Biochemist: The target is a bacterial HTH hxlR-type domain-containing protein, with this sequence: MEKMTTQADCSHVECLREPPPEIAATLAVLDGKWKMLILWQLFRRTCRFNEMRRAIPGVSQHMLTVQLRELESEGIISRTVFPEVPPRVEYALTEHGRSLGHVMRALYEWGETHLARAPLSHPAKADAVQAENRI

The starting minibinder is: SSPAERRRRAIRYLREQLDMLRDLVKNVEDDGFRKRMQRKLDEAARLLDEGKVSLREIKKRISRDFLEFFDHAAQ

Here is the predicted structure of the unmutated complex.
């Protein structure tokens, strides 16, 4: 006998009007000016705090600290202290954080189609896409 | 902007994309994947320098390489 779980608790029109919480959670991880930039650096390599700060124009030390704490609390990055003299602190993507590569792939692919479709919306990047196609 | 200026911006953009992807790839632990990607990126850079292949074609190569990198990174 196949096990039938409980009725969906969300069977009303209200549930159909809201996006799935899985989508909202994903967007929250990437939300804001700084989190995507931080993640981009960490896809490149493990980074020390000041390496990231130098690589992200305009971010203050306070804001970078807050953003890293949030990403760490969500299990996206790890912070490791090596007991050297002076101590070395490094930030890296966790295995869970690296799985965002699937999301980045989808965003990149969709964004290319979008930019090719509407070149006036993003003139600098549209120039690169359309350089030989606009004769 | 002039067509020549648009072309210069496009070349600069593609070179920046190549440099970014090279930096991502150099830290990959899988030697086979890393070396294969490095060869593809080196060829795209050579084609960009030679100017004999359309920028559109070079862009397609770089885009496929980015997609391949993200697929690998997620493993």

Structural biologist: All structures and binding effects here are computed predictions, not measurements.

Biochemist: What does R56K/A74L do to the binder?

Structural biologist: Both sit in helix 3, where R56 grazes target E132 and N133, and A74 rests against target S99, G101 and H102. Predicted affinity falls sharply, and the mutant cannot be placed reliably, so the starting design remains our reference. Leucine may be too bulky so close to the target helix, though the replacements aren't tested separately.

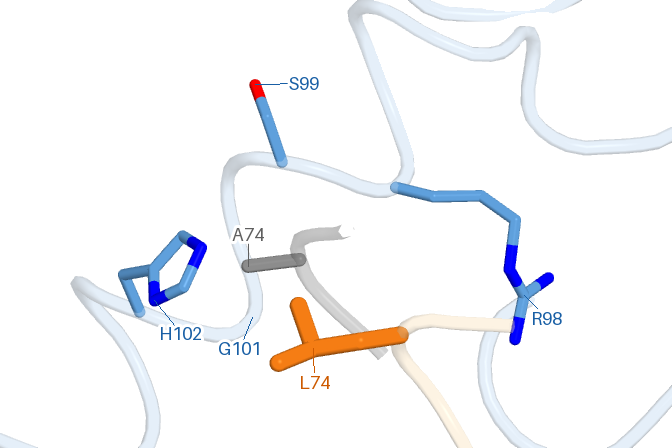
Binder A74L beside target S99, G101 and H102, with the old side chain gray, the new one orange and target residues blue. The close-ups each come from a single predicted structure, whose polar contacts are dashed; the text goes by what most predictions agree on, which may be fewer bonds.

Biochemist: How about N27F/A73V?

Structural biologist: N27, in helix 1, hydrogen-bonds to the backbone of target R44, while A73, in helix 3, touches target F43. This mutant is expected to be a stronger binder and becomes the reference. F27 lies against target R44 and R45, and V73 reaches target R98 and G101 as well as F43. Extra nonpolar surface at either position could explain the gain.

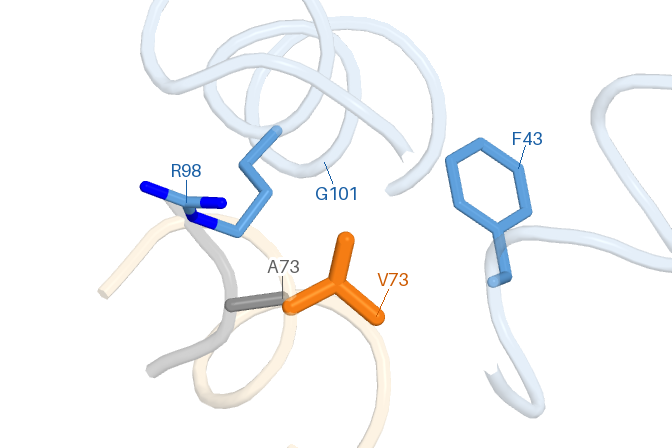
Binder A73V with target F43, R98 and G101.

Biochemist: And R6W/R56H/K59Y/D71Q?

Structural biologist: R6, in helix 1, touches target D127 and sits near the like-charged R134. In helix 3, R56 contacts target E132 and N133, while K59 and D71 form salt bridges with target E112 and R105, respectively. Predicted affinity falls steeply, and no dependable complex emerges. Removing so many charges may spoil the electrostatic match, but no single replacement can be blamed.

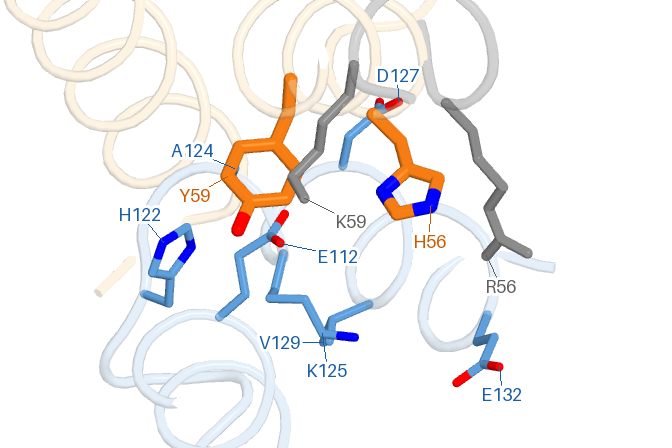
Binder K59Y/R56H with target E112, K125, V129 and E132.

Biochemist: What happens with R9F/D23S/S63D/A74G?

Structural biologist: In helix 1, R9 pairs with target D127 and D23 with target R44. In helix 3, S63 hydrogen-bonds to target E112, and A74 touches target G101 and H102. The mutant is expected to be a far weaker binder, with no trustworthy placement. Plausibly it suffers from losing salt bridges and setting an aspartate beside a glutamate; glycine may also loosen the helix.

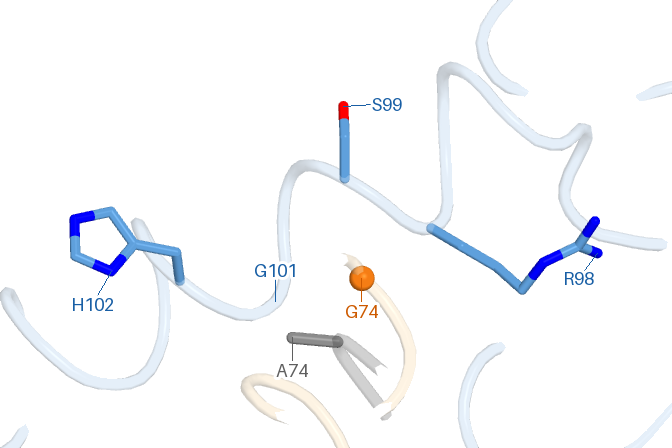
Binder A74G near target G101 and H102.

Biochemist: What about L67K/F70Y?

Structural biologist: These helix 3 residues share a patch: L67 lies on target R105, Y108 and E109, and F70 on target W40, M104, R105 and Y108. Predicted affinity falls a long way, leaving the binding mode uncertain. Burying a charge or a hydroxyl is costly without a partner, which may be the trouble here.

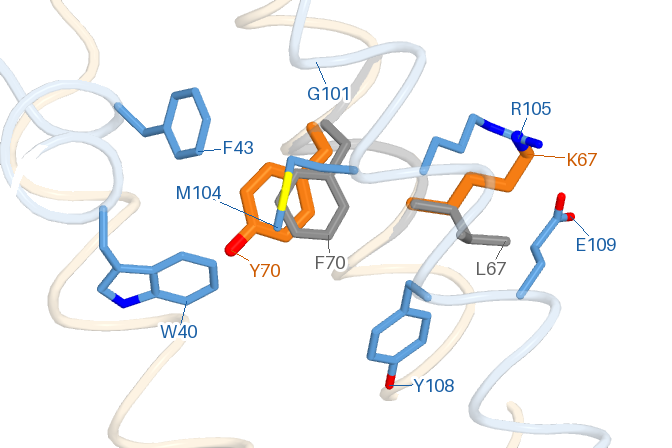
Binder L67K/F70Y, overlaid on the reference pose, with target W40, M104, R105, Y108 and E109.

Biochemist: And R56T/F70Q?

Structural biologist: R56 touches target E132 and hydrogen-bonds to N133, while F70 covers the patch around target W40 and M104. A much weaker binder is expected, and its contacts can't be assigned. I suspect glutamine is a poor substitute for a nonpolar ring, although position 56 changes too.

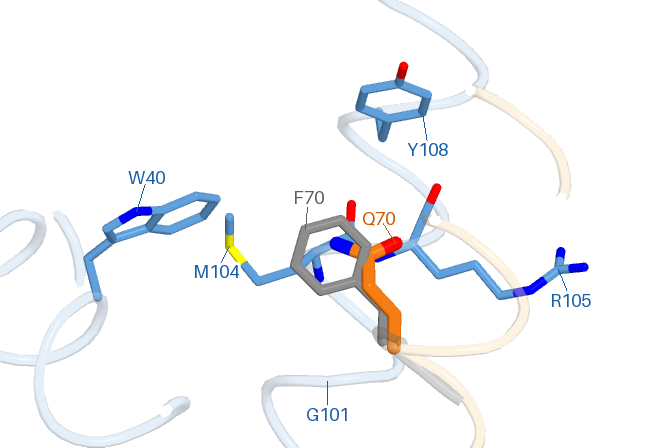
Binder F70Q, overlaid on the reference pose, with target W40, M104, R105 and Y108.

Biochemist: How does R6Y/R56A fare?

Structural biologist: These arginines meet the target's C-terminal stretch, R6 at D127 and R56 at E132 and N133. Predicted affinity is about unchanged, so the reference stays. The binder shifts: Y6 finds target L120, A56 has no lasting partner, and some packing on target K125, A128 and E132 disappears. Neither arginine appears essential.

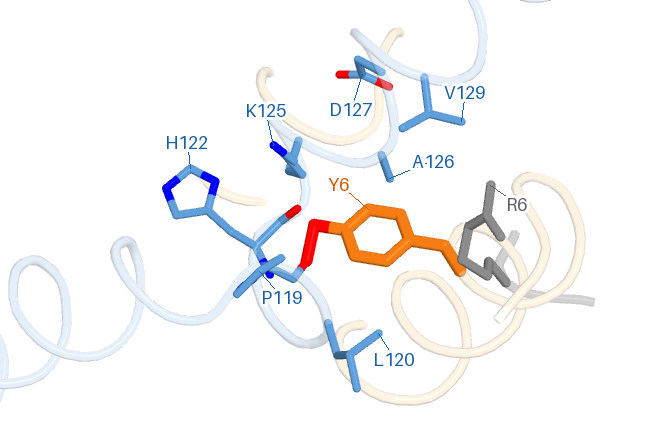
Binder R6Y with target L120, H122 and D127.

Biochemist: What does F27W/S54N change?

Structural biologist: F27 rests on target R44 and R45, and S54, in a binder loop, touches target E132. The mutant is expected to bind about equally well and isn't kept. W27 has the same partners, N54 meets target N133, and binder R7 gains a hydrogen bond to the backbone of target E132. The larger ring seems to add little.

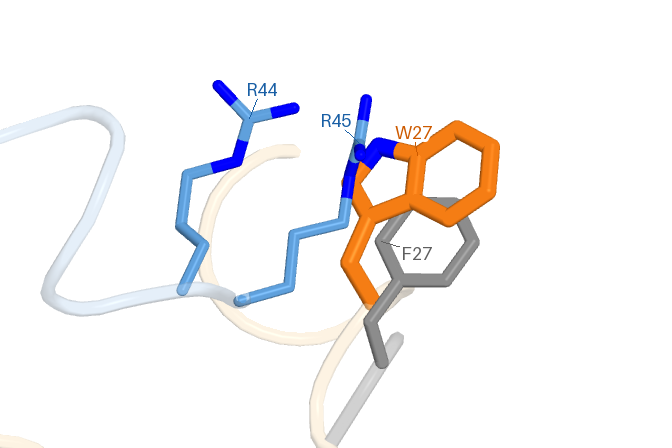
Binder F27W beside target R44 and R45.

Biochemist: And S54N/F69A/D71P/A74V?

Structural biologist: S54 touches target E132. Along helix 3, F69 meets target F43, D71 pairs with target R105, and A74 sits against target G101 and H102. Predicted affinity falls heavily, with no credible bound arrangement. Proline probably disrupts the helix, though losing a ring at 69 or crowding position 74 could contribute.

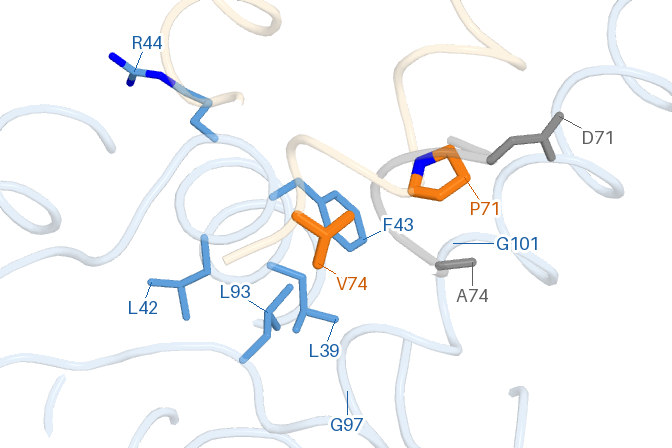
Binder A74V/D71P, overlaid on the reference pose, with target F43, R44 and G101.

Biochemist: What comes of F27N/L67F?

Structural biologist: F27 contacts target R44 and R45, and L67 contacts target R105, Y108 and E109. This one is expected to be a weaker binder. N27 retains only target R45. F67 keeps leucine's partners, but binder F69 loses target F43 and binder F70 loses target Y108, so the added bulk may unsettle its neighbours.

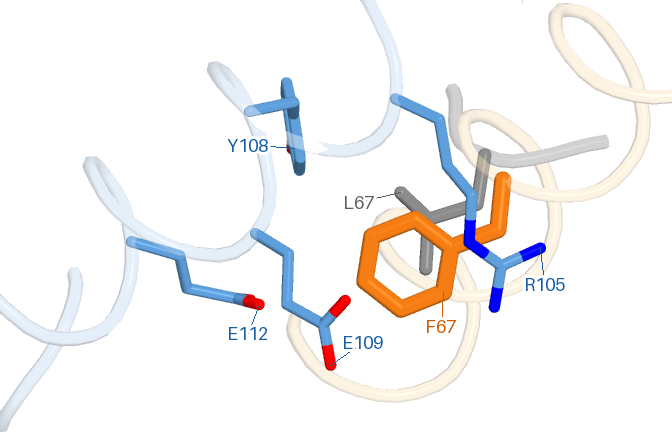
Binder L67F with target R105, Y108 and E109.

Biochemist: How about R12A/D23G/F27N/R56A?

Structural biologist: R12, in helix 1, has no persistent target partner. D23 pairs with target R44, F27 lies on target R44 and R45, and R56 meets target E132 and N133. Predicted affinity rises, and all four replacements enter the reference. A12 and G23 make no stable contact, N27 touches target R45, and A56 touches target E132. Binder loop residue E29 now packs against target R45 and hydrogen-bonds to the backbone of R44 and T46. That may supply the gain, though which replacement permits it is unclear.

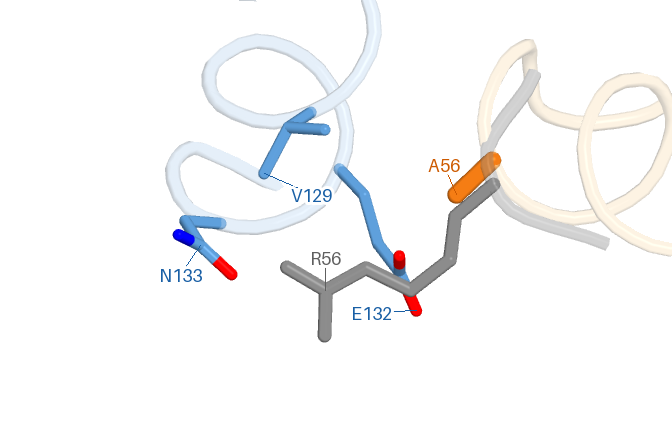
Binder R56A with target V129, E132 and N133.

Biochemist: What about A10L/E29Q/L67I/Q75S?

Structural biologist: A10, in helix 1, touches target D127 and A128, and E29 holds target R44 through T46. L67 lies on target R105, Y108 and E109, and the terminal Q75 brushes target R98. Predicted affinity falls markedly. L10 keeps only target A128, and Q29 scarcely reaches target T46. I67 retains its partners, while the backbones of binder H72, V73 and S75 hydrogen-bond to target R98. Losing the loop's grip is a plausible cause, but isoleucine's branching could also fit poorly.

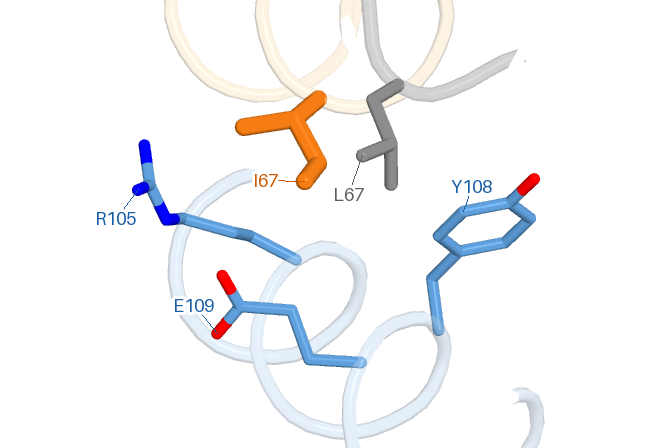
Binder L67I against target R105, Y108 and E109.

Biochemist: And S63E/F66Y?

Structural biologist: S63 hydrogen-bonds to target E112, and F66, a helical turn away, rests on target Y108. The mutant is expected to be a much weaker binder and has no well-defined position. As with S63D, an acid would face target E112, suggesting repulsion, although neither acid is tried alone.

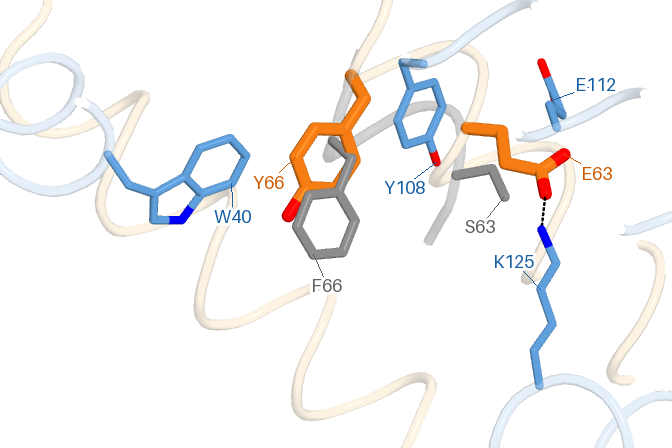
Binder S63E/F66Y with target W40, Y108 and E112.

Biochemist: What does G23D/K59Q do?

Structural biologist: G23 has no regular partner, while K59 pairs with target E112 but also sits near the positive target K125. Predicted affinity rises, making this the reference. D23 restores the salt bridge to target R44, Q59 only skims target E112, K125, A128 and V129, and binder Y13 picks up target H122. The restored pair, relief of repulsion, or both may be responsible.

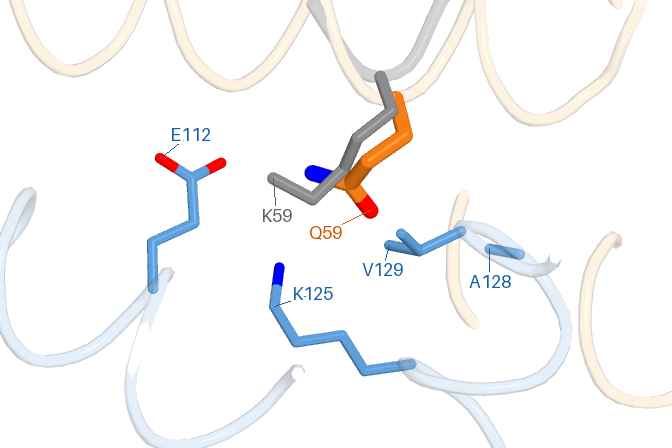
Binder K59Q among target E112, K125, A128 and V129.

Biochemist: How does Q59M/F66M/L67Q/Q75N compare?

Structural biologist: Q59 makes only those light contacts, F66 and L67 converge on target Y108, and the backbone of Q75 hydrogen-bonds to target R98. Predicted affinity falls far below the reference, and the complex is too uncertain to read. Losing the ring at 66 and making 67 polar probably erodes the hydrophobic face.

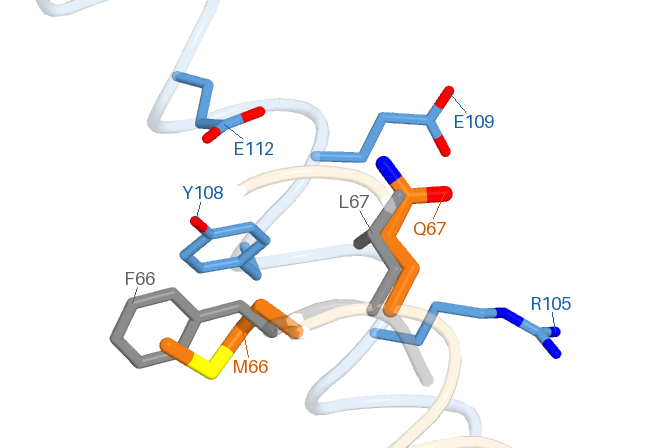
Binder L67Q/F66M with target R105, Y108, E109 and E112.

Biochemist: And N27D/L55Y?

Structural biologist: N27 touches target R45, while L55, at the start of helix 3, hardly reaches target A128. This mutant is expected to be a stronger binder and is carried forward. D27 contacts target R44 and R45, Y55 spreads across target A128, A131, E132 and N133, and the backbone of binder V53 hydrogen-bonds to target N133. An acid beside arginines and a broader ring both make chemical sense, but their contributions can't be separated.

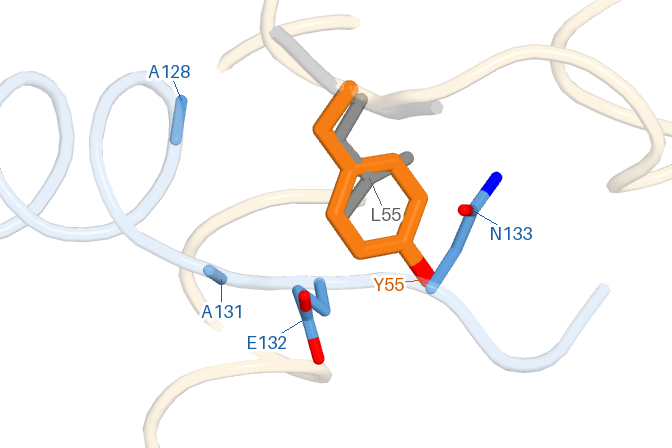
Binder L55Y with target A128, A131, E132 and N133.

Biochemist: Which design comes out best overall?

Structural biologist: That one, carrying R12A/N27D/L55Y/R56A/K59Q/A73V. It is expected to be a far stronger binder than the start, and its interface is modelled with confidence. Its sequence is: SSPAERRRRAIAYLREQLDMLRDLVKDVEDDGFRKRMQRKLDEAARLLDEGKVSYAEIQKRISRDFLEFFDHVAQ

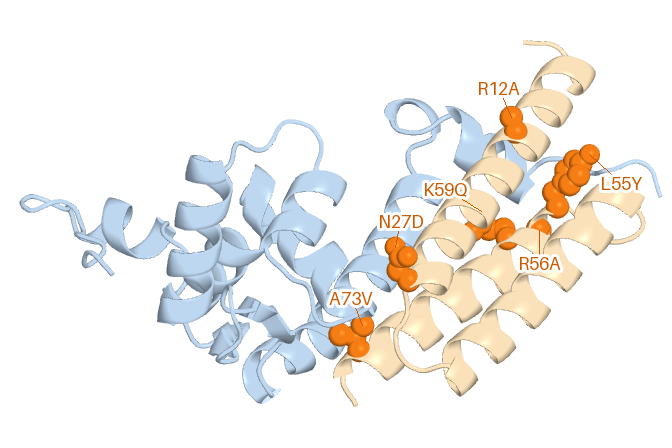
The whole final complex, with the target pale blue, the binder pale orange and side chains that differ from the start as orange spheres.

Biochemist: So what does this target want from a binder?

Structural biologist: The predictions favor a nonpolar face on binder helix 3, with phenylalanines at 66, 69 and 70, leucine at 67 and valine at 73 covering target W40, F43, M104, R105 and Y108. Around it, they favor serine at 63 for target E112, aspartate at 71 for target R105, and alanine at 74 against target G101 and H102. At one edge, binder D27 and E29 suit target R44 through T46. At the other, binder R9 pairs with target D127, while the rings of Y13 and Y55 cover the target's C-terminal stretch. The binder's positive charges at 12, 56 and 59 appear dispensable.

Since the replacements all come in groups, the warnings are inferences. The predictions favor avoiding acids at binder position 63, proline within helix 3, a change of size at 74, loss of the loop contacts at 29, and polar or reshaped side chains at 66, 67 and 70.